# Changing a minibinder's contacts with a cupin protein

The target is a cupin type-2 domain-containing protein from Actinomycetes, possibly a single domain of it: MHAFSWTPDDMVFEAEYNVAGRRLFPWPGVPEPFWGGAWVSVPEGETSTSHNHDENEMFFIFEGTGVMRIGDEERRVSKGDTIFITPFKDHTLTNDTDKPLIFLTIWWGGAEAEAKRAAAEEASA

The starting design is a 77-residue minibinder: SNEAAKAMLRKRIEYAKRYIEEYEEMVKRVEKKIKKAAKDGDEKALKEAQELYAYLMSQKEHGKILLSIFQAILAML

Predicted structure:
């Protein structure tokens, strides 16, 4: 069984992104999937590092509230909100509170994932 | 809005379903390769096809997991 928790005790700070997180993959002996995911906590008073990528991404806000920025758009988000981030859009999430801001992120698609799918298609032909 | 989020999740559910279907088609083709390699006594081709089968089945199962996640989130909205 491979299991872990979204609690702060199971999260590891990722300095590149300025958040604490626990990636869902990889697992020893398990082929990496076409998608990825992580539980993420934005530290109190902090903003996640602005970045973009060629994958689609979805945040599901599990706990807390904060400010989501995607490109030039900005919105306050809270528990139960689902945010979709399209490829190559710069994005940040700010925890402007003194309480935990926790979300689940899922990402998929992009050139690497498509290359893996195309290779599998070719090999199976 | 909540309805916009639901619509986006439904699109992602359809994406996951198509992904599962694509990998299922690949699995079916590799099942034929396994049968042929076994019939021909080609042990190298059999091993390679079995390894590819295991990989494809794992990817199909990952697609089912992703589908379940999107469906669970939709149910909470």
């Amino acid at each position: 069984m491979h299991a872990f928790s979204w609690t702060p005790d199971d999260m590891v700070f990722e300095a590149e992104y300025n958040v604490a997180g626990r990636r869902l993959f990889p697992w020893p002996g398990v082929p990496e999937p076409f998608w990825g995911g992580a539980w993420v906590s934005v530290p109190e008073g902090e903003t996640s590092t602005s970045h973009n990528h060629d994958e689609n991404e979805m945040f599901f806000i599990f706990e807390g509230t904060g400010v989501m920025r995607i490109g030039d758009e900005e919105r306050r988000v809270s528990k139960g909100d689902t945010i979709f981030i399209t490829p190559f859009k710069d994005h940040t999430l700010t925890n402007d509170t003194d309480k935990p801001l926790i979300f689940l992120t899922i990402w998929w698609g992009g050139a690497e994932a498509e290359a893996k799918r195309a290779a599998a298609e070719e090999a199976s032909a | 809005s909540n309805e916009a989020a639901k619509a986006m999740l439904r699109k992602r559910i359809e994406y996951a379903k198509r992904y599962i279907e694509e990998y299922e088609e690949m699995v079916k083709r590799v099942e034929k390769k396994i049968k042929k390699a076994a019939k021909d006594g080609d042990e190298k081709a059999l091993k390679e096809a079995q390894e590819l089968y295991a990989y494809l089945m794992s990817q199909k199962e990952h697609g089912k997991i992703l589908l379940s996640i999107f469906q669970a989130i939709l149910a909470m909205l």

Two binder helices meet a site comprising the target's Val30–Trp35 loop, strands bearing Met58, Phe60, Phe84, Ile106 and Trp108, and a helix near its C-terminus. All structures and binding effects here are computed, not measured. Each variant changes the binder and is compared with the running best, initially the starting design.

## Around the target's helix and loop

Binder Glu22 only grazes target Arg117. What would you expect Glu22→Asp to do to binding? Probably nothing: the prediction is about the same, and the starting design stays. Aspartate also just brushes Arg117, so shortening this marginal side chain seems to matter little.

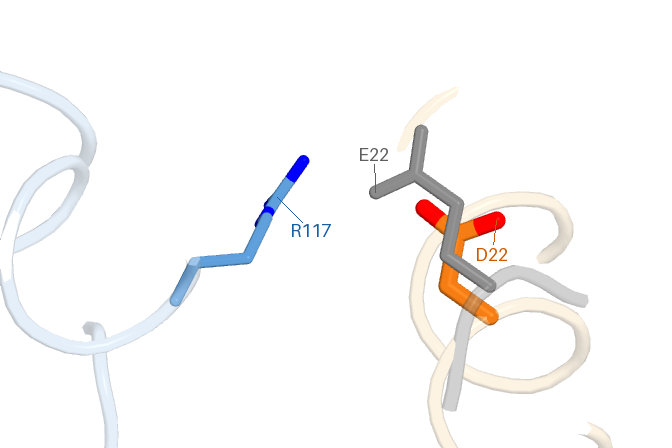
Glu22→Asp beside target Arg117, with the old side chain gray, the new one orange and the target blue. The close-ups each come from a single predicted structure, whose polar contacts are dashed; the text follows the consensus of the predictions, so the two can differ.

Binder His62 hydrogen-bonds to the target's Pro31 backbone, rests on Pro33 and bonds through its own backbone to Trp35. Does Glu22→Gln/His62→Ser favour or disfavour binding? It is predicted to favour binding, and becomes the running best. Gln22 still grazes target Arg117, while Ser62 gives up only the Pro31 bond. A small side chain may sit more comfortably against the loop, but neither change can be credited separately.

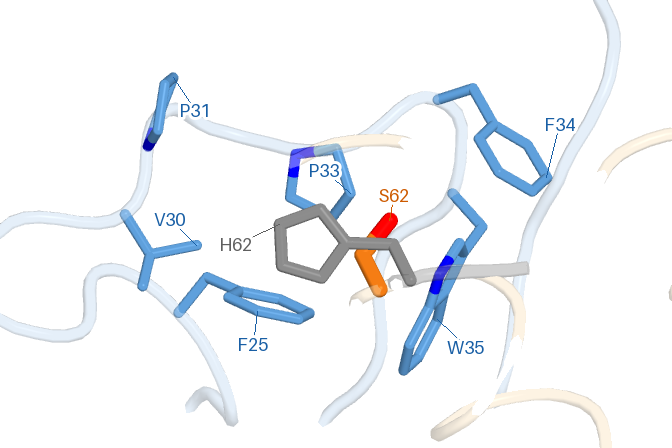
His62→Ser near target Pro31, Pro33 and Trp35.

Binder Leu52 lies against target Ala123 and Ser124. Is Leu52→Val affinity-enhancing, affinity-reducing or neutral? It is predicted to reduce affinity, so leucine stays. Valine reaches only Ala123, although binder Tyr23 picks up target Ala120. Leucine's extra length probably covers the helix end better.

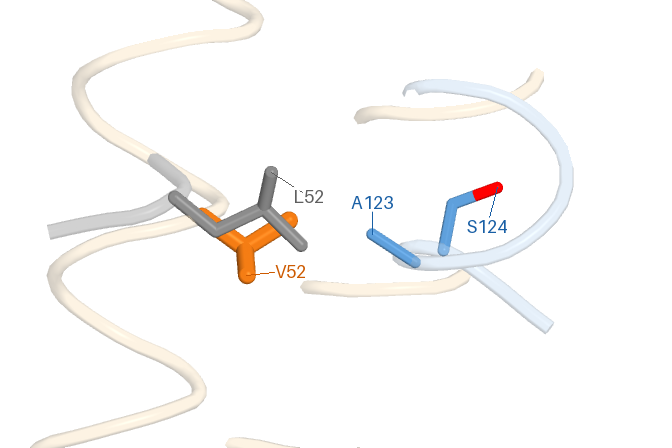
Leu52→Val beside target Ala123 and Ser124.

Binder Tyr19 leans on target Phe34. What is the likely effect of Tyr19→Gln? Likely a gain in binding, and this becomes the running best. Glutamine touches the same phenylalanine, so the contacts leave the gain unexplained, though a ring appears unnecessary here.

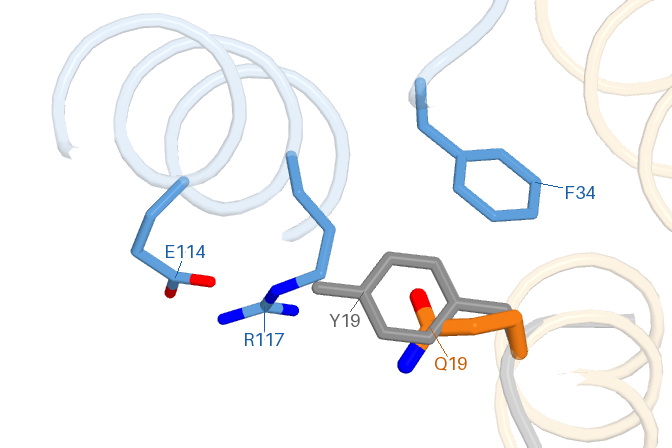
Tyr19→Gln near target Phe34, Glu114 and Arg117.

Binder Gln59 hydrogen-bonds to the target backbone at Glu32 and Phe34 and touches Pro33, while Ile73 meets target Phe60. Is Gln59→His/Ile73→Ala worth making? Probably not: binding is predicted to fall sharply, and the pair is dropped. Histidine loses the Phe34 bond. Ala73 still touches target Phe60, which gains binder Ile69 but loses Met76. The missing bond or the reduced hydrophobic bulk could each contribute.

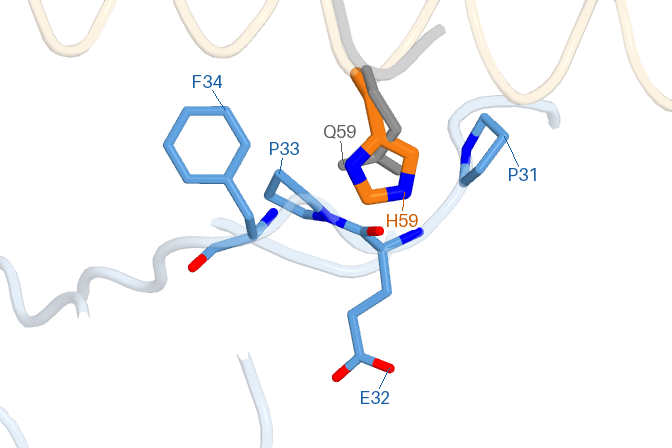
Gln59→His beside target Glu32, Pro33 and Phe34.

Binder Tyr23 rests against target Phe34. Does Tyr23→Glu strengthen or weaken the complex? It weakens it greatly in the model, so tyrosine stays. Glutamate forms a salt bridge with target Arg117, to which binder Gln19 also hydrogen-bonds. However, binder positions 15, 19 and 23 all leave Phe34, while Tyr55 and Gln59 move onto it. An exposed charge pair apparently cannot replace the original packing around that ring.

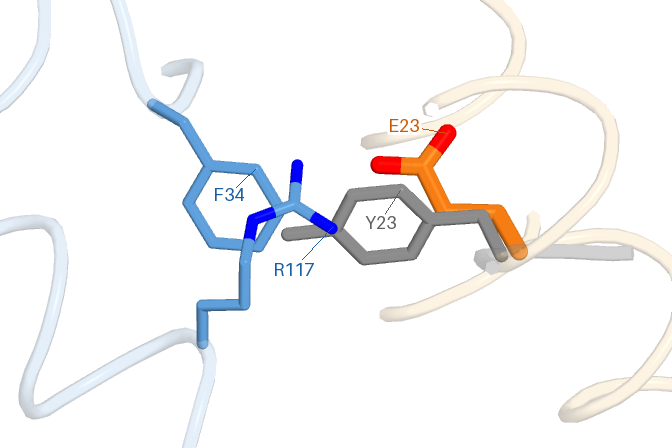
Tyr23→Glu with target Phe34 and Arg117.

## Across the site, from strands to helix

Binder Met8 contacts target Phe84, and Leu52 contacts Ala123 and Ser124. What would you expect of Met8→Val/Leu52→Val? Probably weaker binding, and neither change is kept. Val8 still reaches Phe84, but binder Val52 and Lys33 both lose their packing against Ser124. Since Leu52→Val is unfavourable alone, Met8→Val need not be responsible.

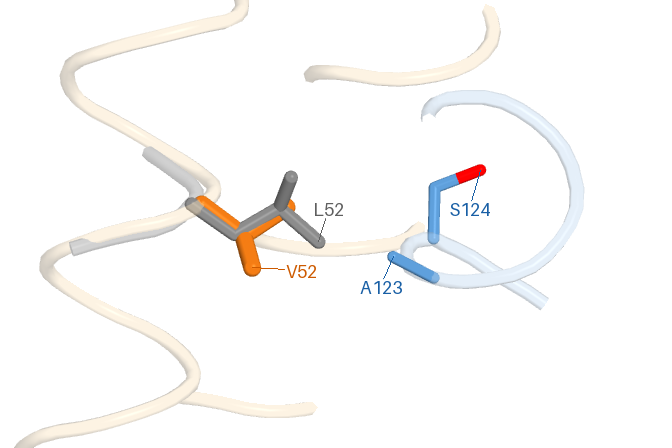
Leu52→Val next to target Ala123 and Ser124.

Binder Met26 spans target Ala120, Glu121 and Ser124, and Arg29 hydrogen-bonds to that serine. Does Met26→His/Arg29→Gln favour or disfavour binding? It is predicted to disfavour binding and is set aside. His26 misses Ala120, Gln29 touches Ser124 without bonding, and binder Leu52 slips off Ser124. A rigid, polar ring may follow this helix less well than flexible methionine, though the changes are not separated.

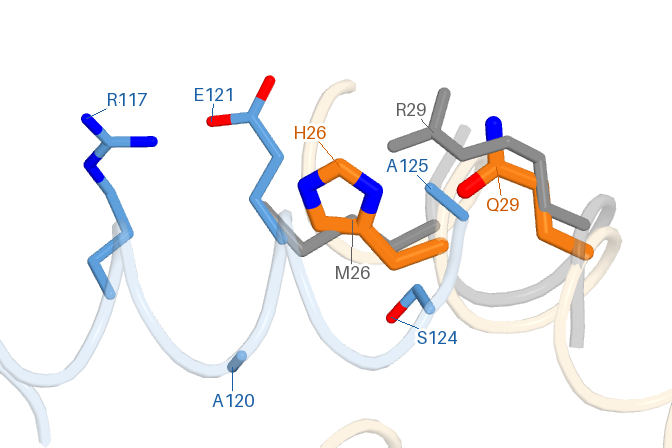
Met26→His/Arg29→Gln along target Ala120, Glu121 and Ser124.

Binder Leu9 skims target Met58 and Phe84, while Met26 retains its span of the target helix. Is Leu9→Thr/Met26→Ile affinity-enhancing, affinity-reducing or neutral? Affinity-reducing, by prediction, so the running best stands. Thr9 only skims Phe84 and Ile26 holds only Glu121, although binder Leu52 gains target Ala120. Thinner packing at both places together may explain the loss.

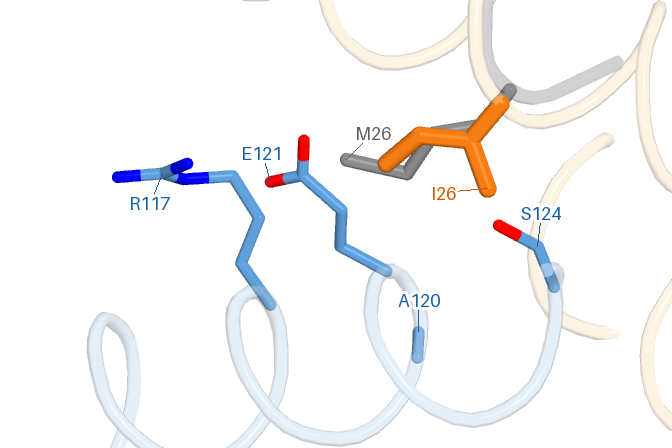
Met26→Ile near target Ala120, Glu121 and Ser124.

Binder Gln59 touches target Pro33 and bonds to the backbone of Glu32 and Phe34. What is the likely effect of Gln59→Tyr? Likely a large loss in binding, so glutamine stays. Tyrosine lies against the same residues without those hydrogen bonds. Together with the histidine variant, this suggests that the loop's backbone prefers an amide, which can both donate and accept hydrogen bonds.

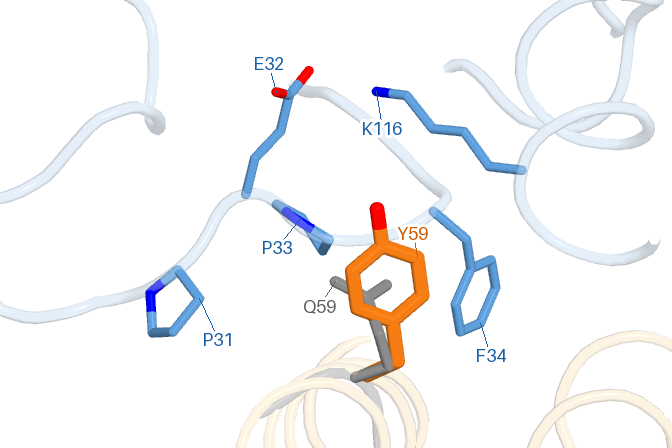
Gln59→Tyr against target Glu32, Pro33 and Phe34.

Binder Arg12 lies against target Trp108. Is Arg12→Ala worth making? Probably, yes: a gain in binding is predicted, and it becomes the running best. Alanine keeps the Trp108 contact, and binder Tyr15 gains target Gly109. Binder Gln59 replaces Leu66 in packing against target Phe34, and Ile73 shifts from target Phe60 to Met58. Removing a long, charged side chain may let the binder settle more snugly.

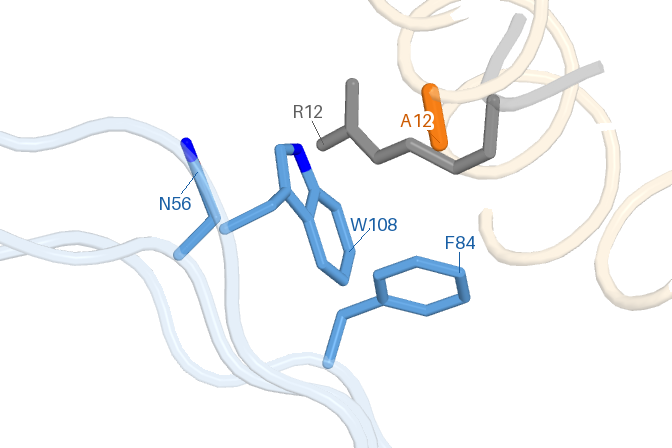
Arg12→Ala near target Phe84 and Trp108.

Binder Met26 still covers target Ala120, Glu121 and Ser124. Does Met26→Ile alone strengthen or weaken the complex? It is predicted to do neither, and methionine stays. Isoleucine loses Ser124 but this time keeps Ala120, and binder Gln22 settles against target Arg117. Another hydrophobic side chain seems adequate on this background.

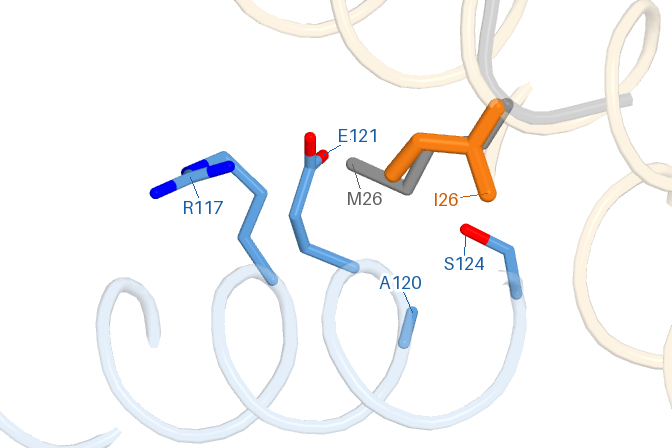
Met26→Ile beside target Arg117, Ala120, Glu121 and Ser124.

Binder Val30 touches target Ser124. What would you expect Val30→Leu to do? Probably nothing to binding, and valine is retained. Leucine makes the same contact, while binder Lys33 loses its hydrogen bond to the target's Ala123 backbone. This edge of the site seems tolerant of small adjustments.

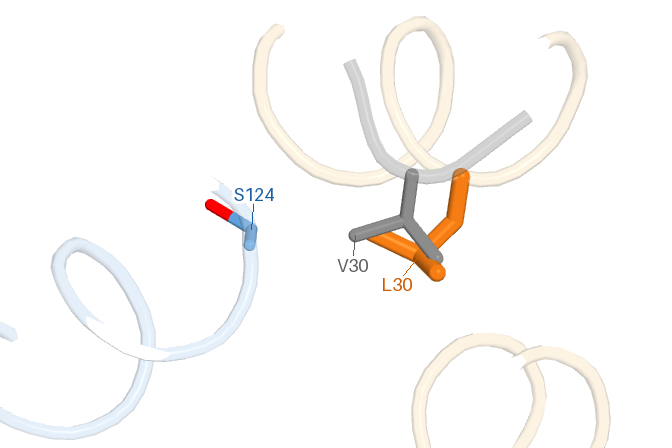
Val30→Leu beside target Ser124.

## The target's aromatic residues and their surroundings

Binder Tyr15 contacts target Phe34, Trp108 and Gly109, hydrogen-bonding to the glycine's backbone, while Leu66 meets target Trp35. Does Tyr15→His/Leu66→Ile favour or disfavour binding? It disfavours binding in the model and is not kept. His15 retains only Trp108. Ile66 adds target Ile106, but binder Ile69 leaves Trp35 and Gln59 stops packing against Phe34. Losing tyrosine's reach and hydroxyl is a plausible cause, though Leu66→Ile may contribute.

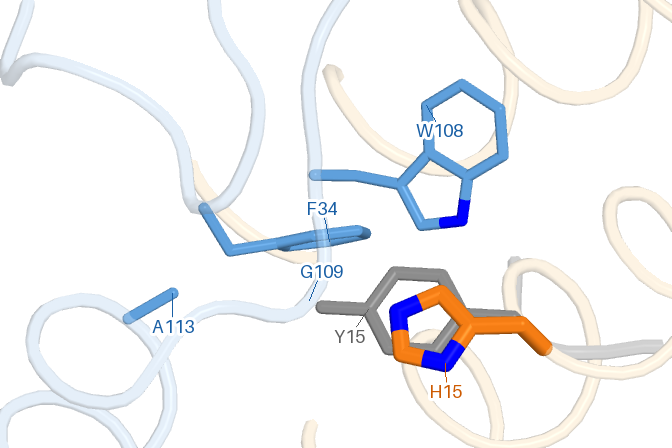
Tyr15→His among target Phe34, Trp108 and Gly109.

Binder Leu9 now rests on target Phe84. Is Leu9→Thr alone affinity-enhancing, affinity-reducing or neutral? It is predicted to be neutral, and leucine stays. Threonine only grazes Phe84, suggesting that this contact contributes little. Leu9→Thr and Met26→Ile are thus each tolerated singly, so their earlier joint loss may reflect either the combination or the presence of binder Arg12.

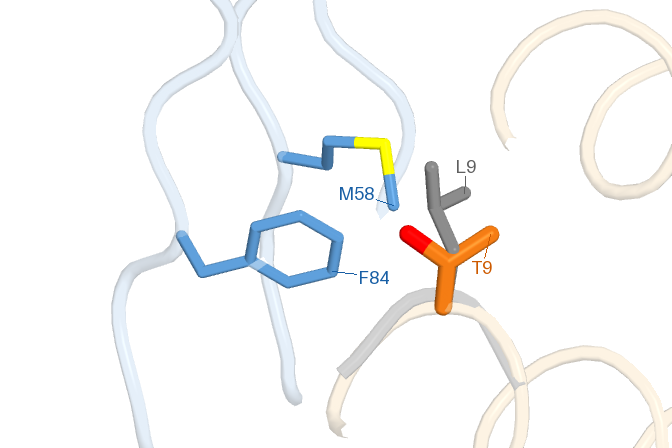
Leu9→Thr near target Met58 and Phe84.

Binder Gln19 touches target Phe34, and Tyr23 touches both Phe34 and Arg117. What is the likely effect of Gln19→Phe/Tyr23→Ala? Likely a steep loss in binding, so both are dropped. Phe19 reaches both target residues and binder Gln22 bonds to Arg117, but Ala23 makes no lasting contact and binder Tyr15 leaves Phe34. As with Tyr23→Glu, losing the ring at 23 may be costly, although restoring one at 19 could also hurt.

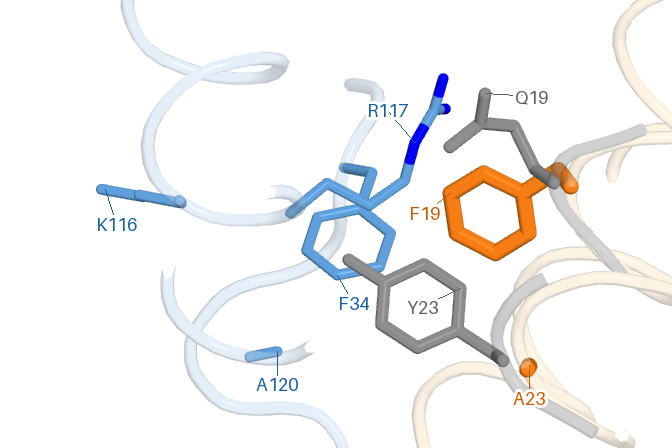
Gln19→Phe/Tyr23→Ala around target Phe34 and Arg117.

Binder Arg29 forms a salt bridge with target Glu121 and a hydrogen bond with Ser124. Is Arg29→Leu worth making? Not for binding: little change is expected, and arginine stays. Leucine simply rests on Ser124, which binder Leu52 no longer touches. The polar links seem dispensable, perhaps because water competes for them.

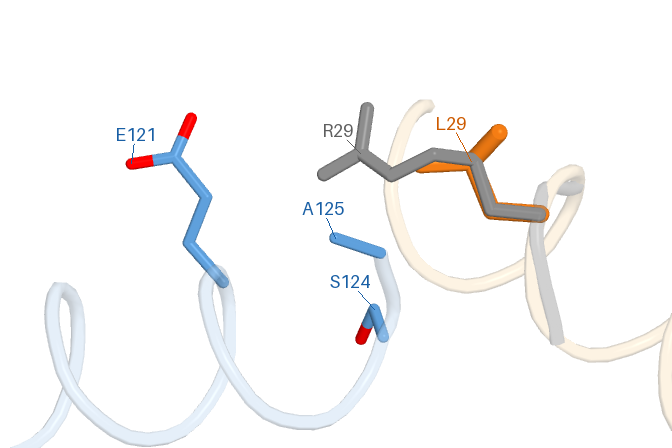
Arg29→Leu beside target Glu121 and Ser124.

## What this target wants from a binder

The best design carries Arg12→Ala/Tyr19→Gln/Glu22→Gln/His62→Ser. It is predicted to bind far better than the start, with a confidently modelled interface: SNEAAKAMLRKAIEYAKRQIEQYEEMVKRVEKKIKKAAKDGDEKALKEAQELYAYLMSQKESGKILLSIFQAILAML

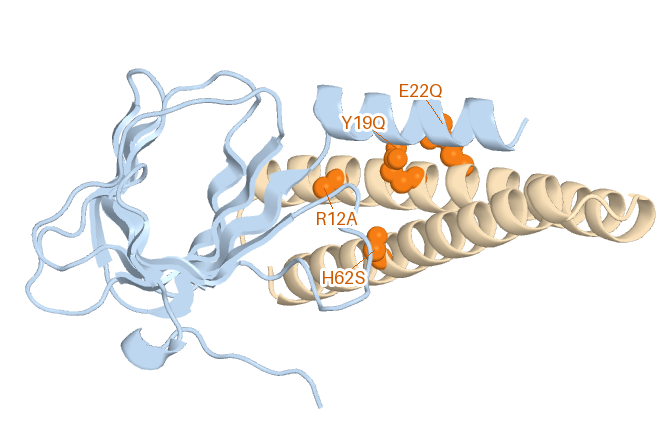
The final complex, with the target pale blue, the binder pale orange and side chains that differ from the start as orange spheres.

The predictions most strongly favour binder Gln59, whose amide bonds to the target's loop backbone, and Tyr23, whose ring covers target Phe34. They also favour leucine at binder position 52 against the target helix and, less certainly, Tyr15 reaching target Trp108 and Gly109. Less bulk suits other binder positions: alanine at 12, glutamine at 19 and, in combination with Gln22, serine at 62.

Hydrophobic binder residues Ile65, Leu66, Ile69, Phe70, Ile73 and Met76 cover target Trp35 and the strands, though none is tested alone. Binder position 26 appears to suit a hydrophobic side chain, while 9, 29 and 30 tolerate the single changes tried.

The predictions argue against rings at binder position 59, shortening Leu52, and trading Tyr23's aromatic packing for a salt bridge.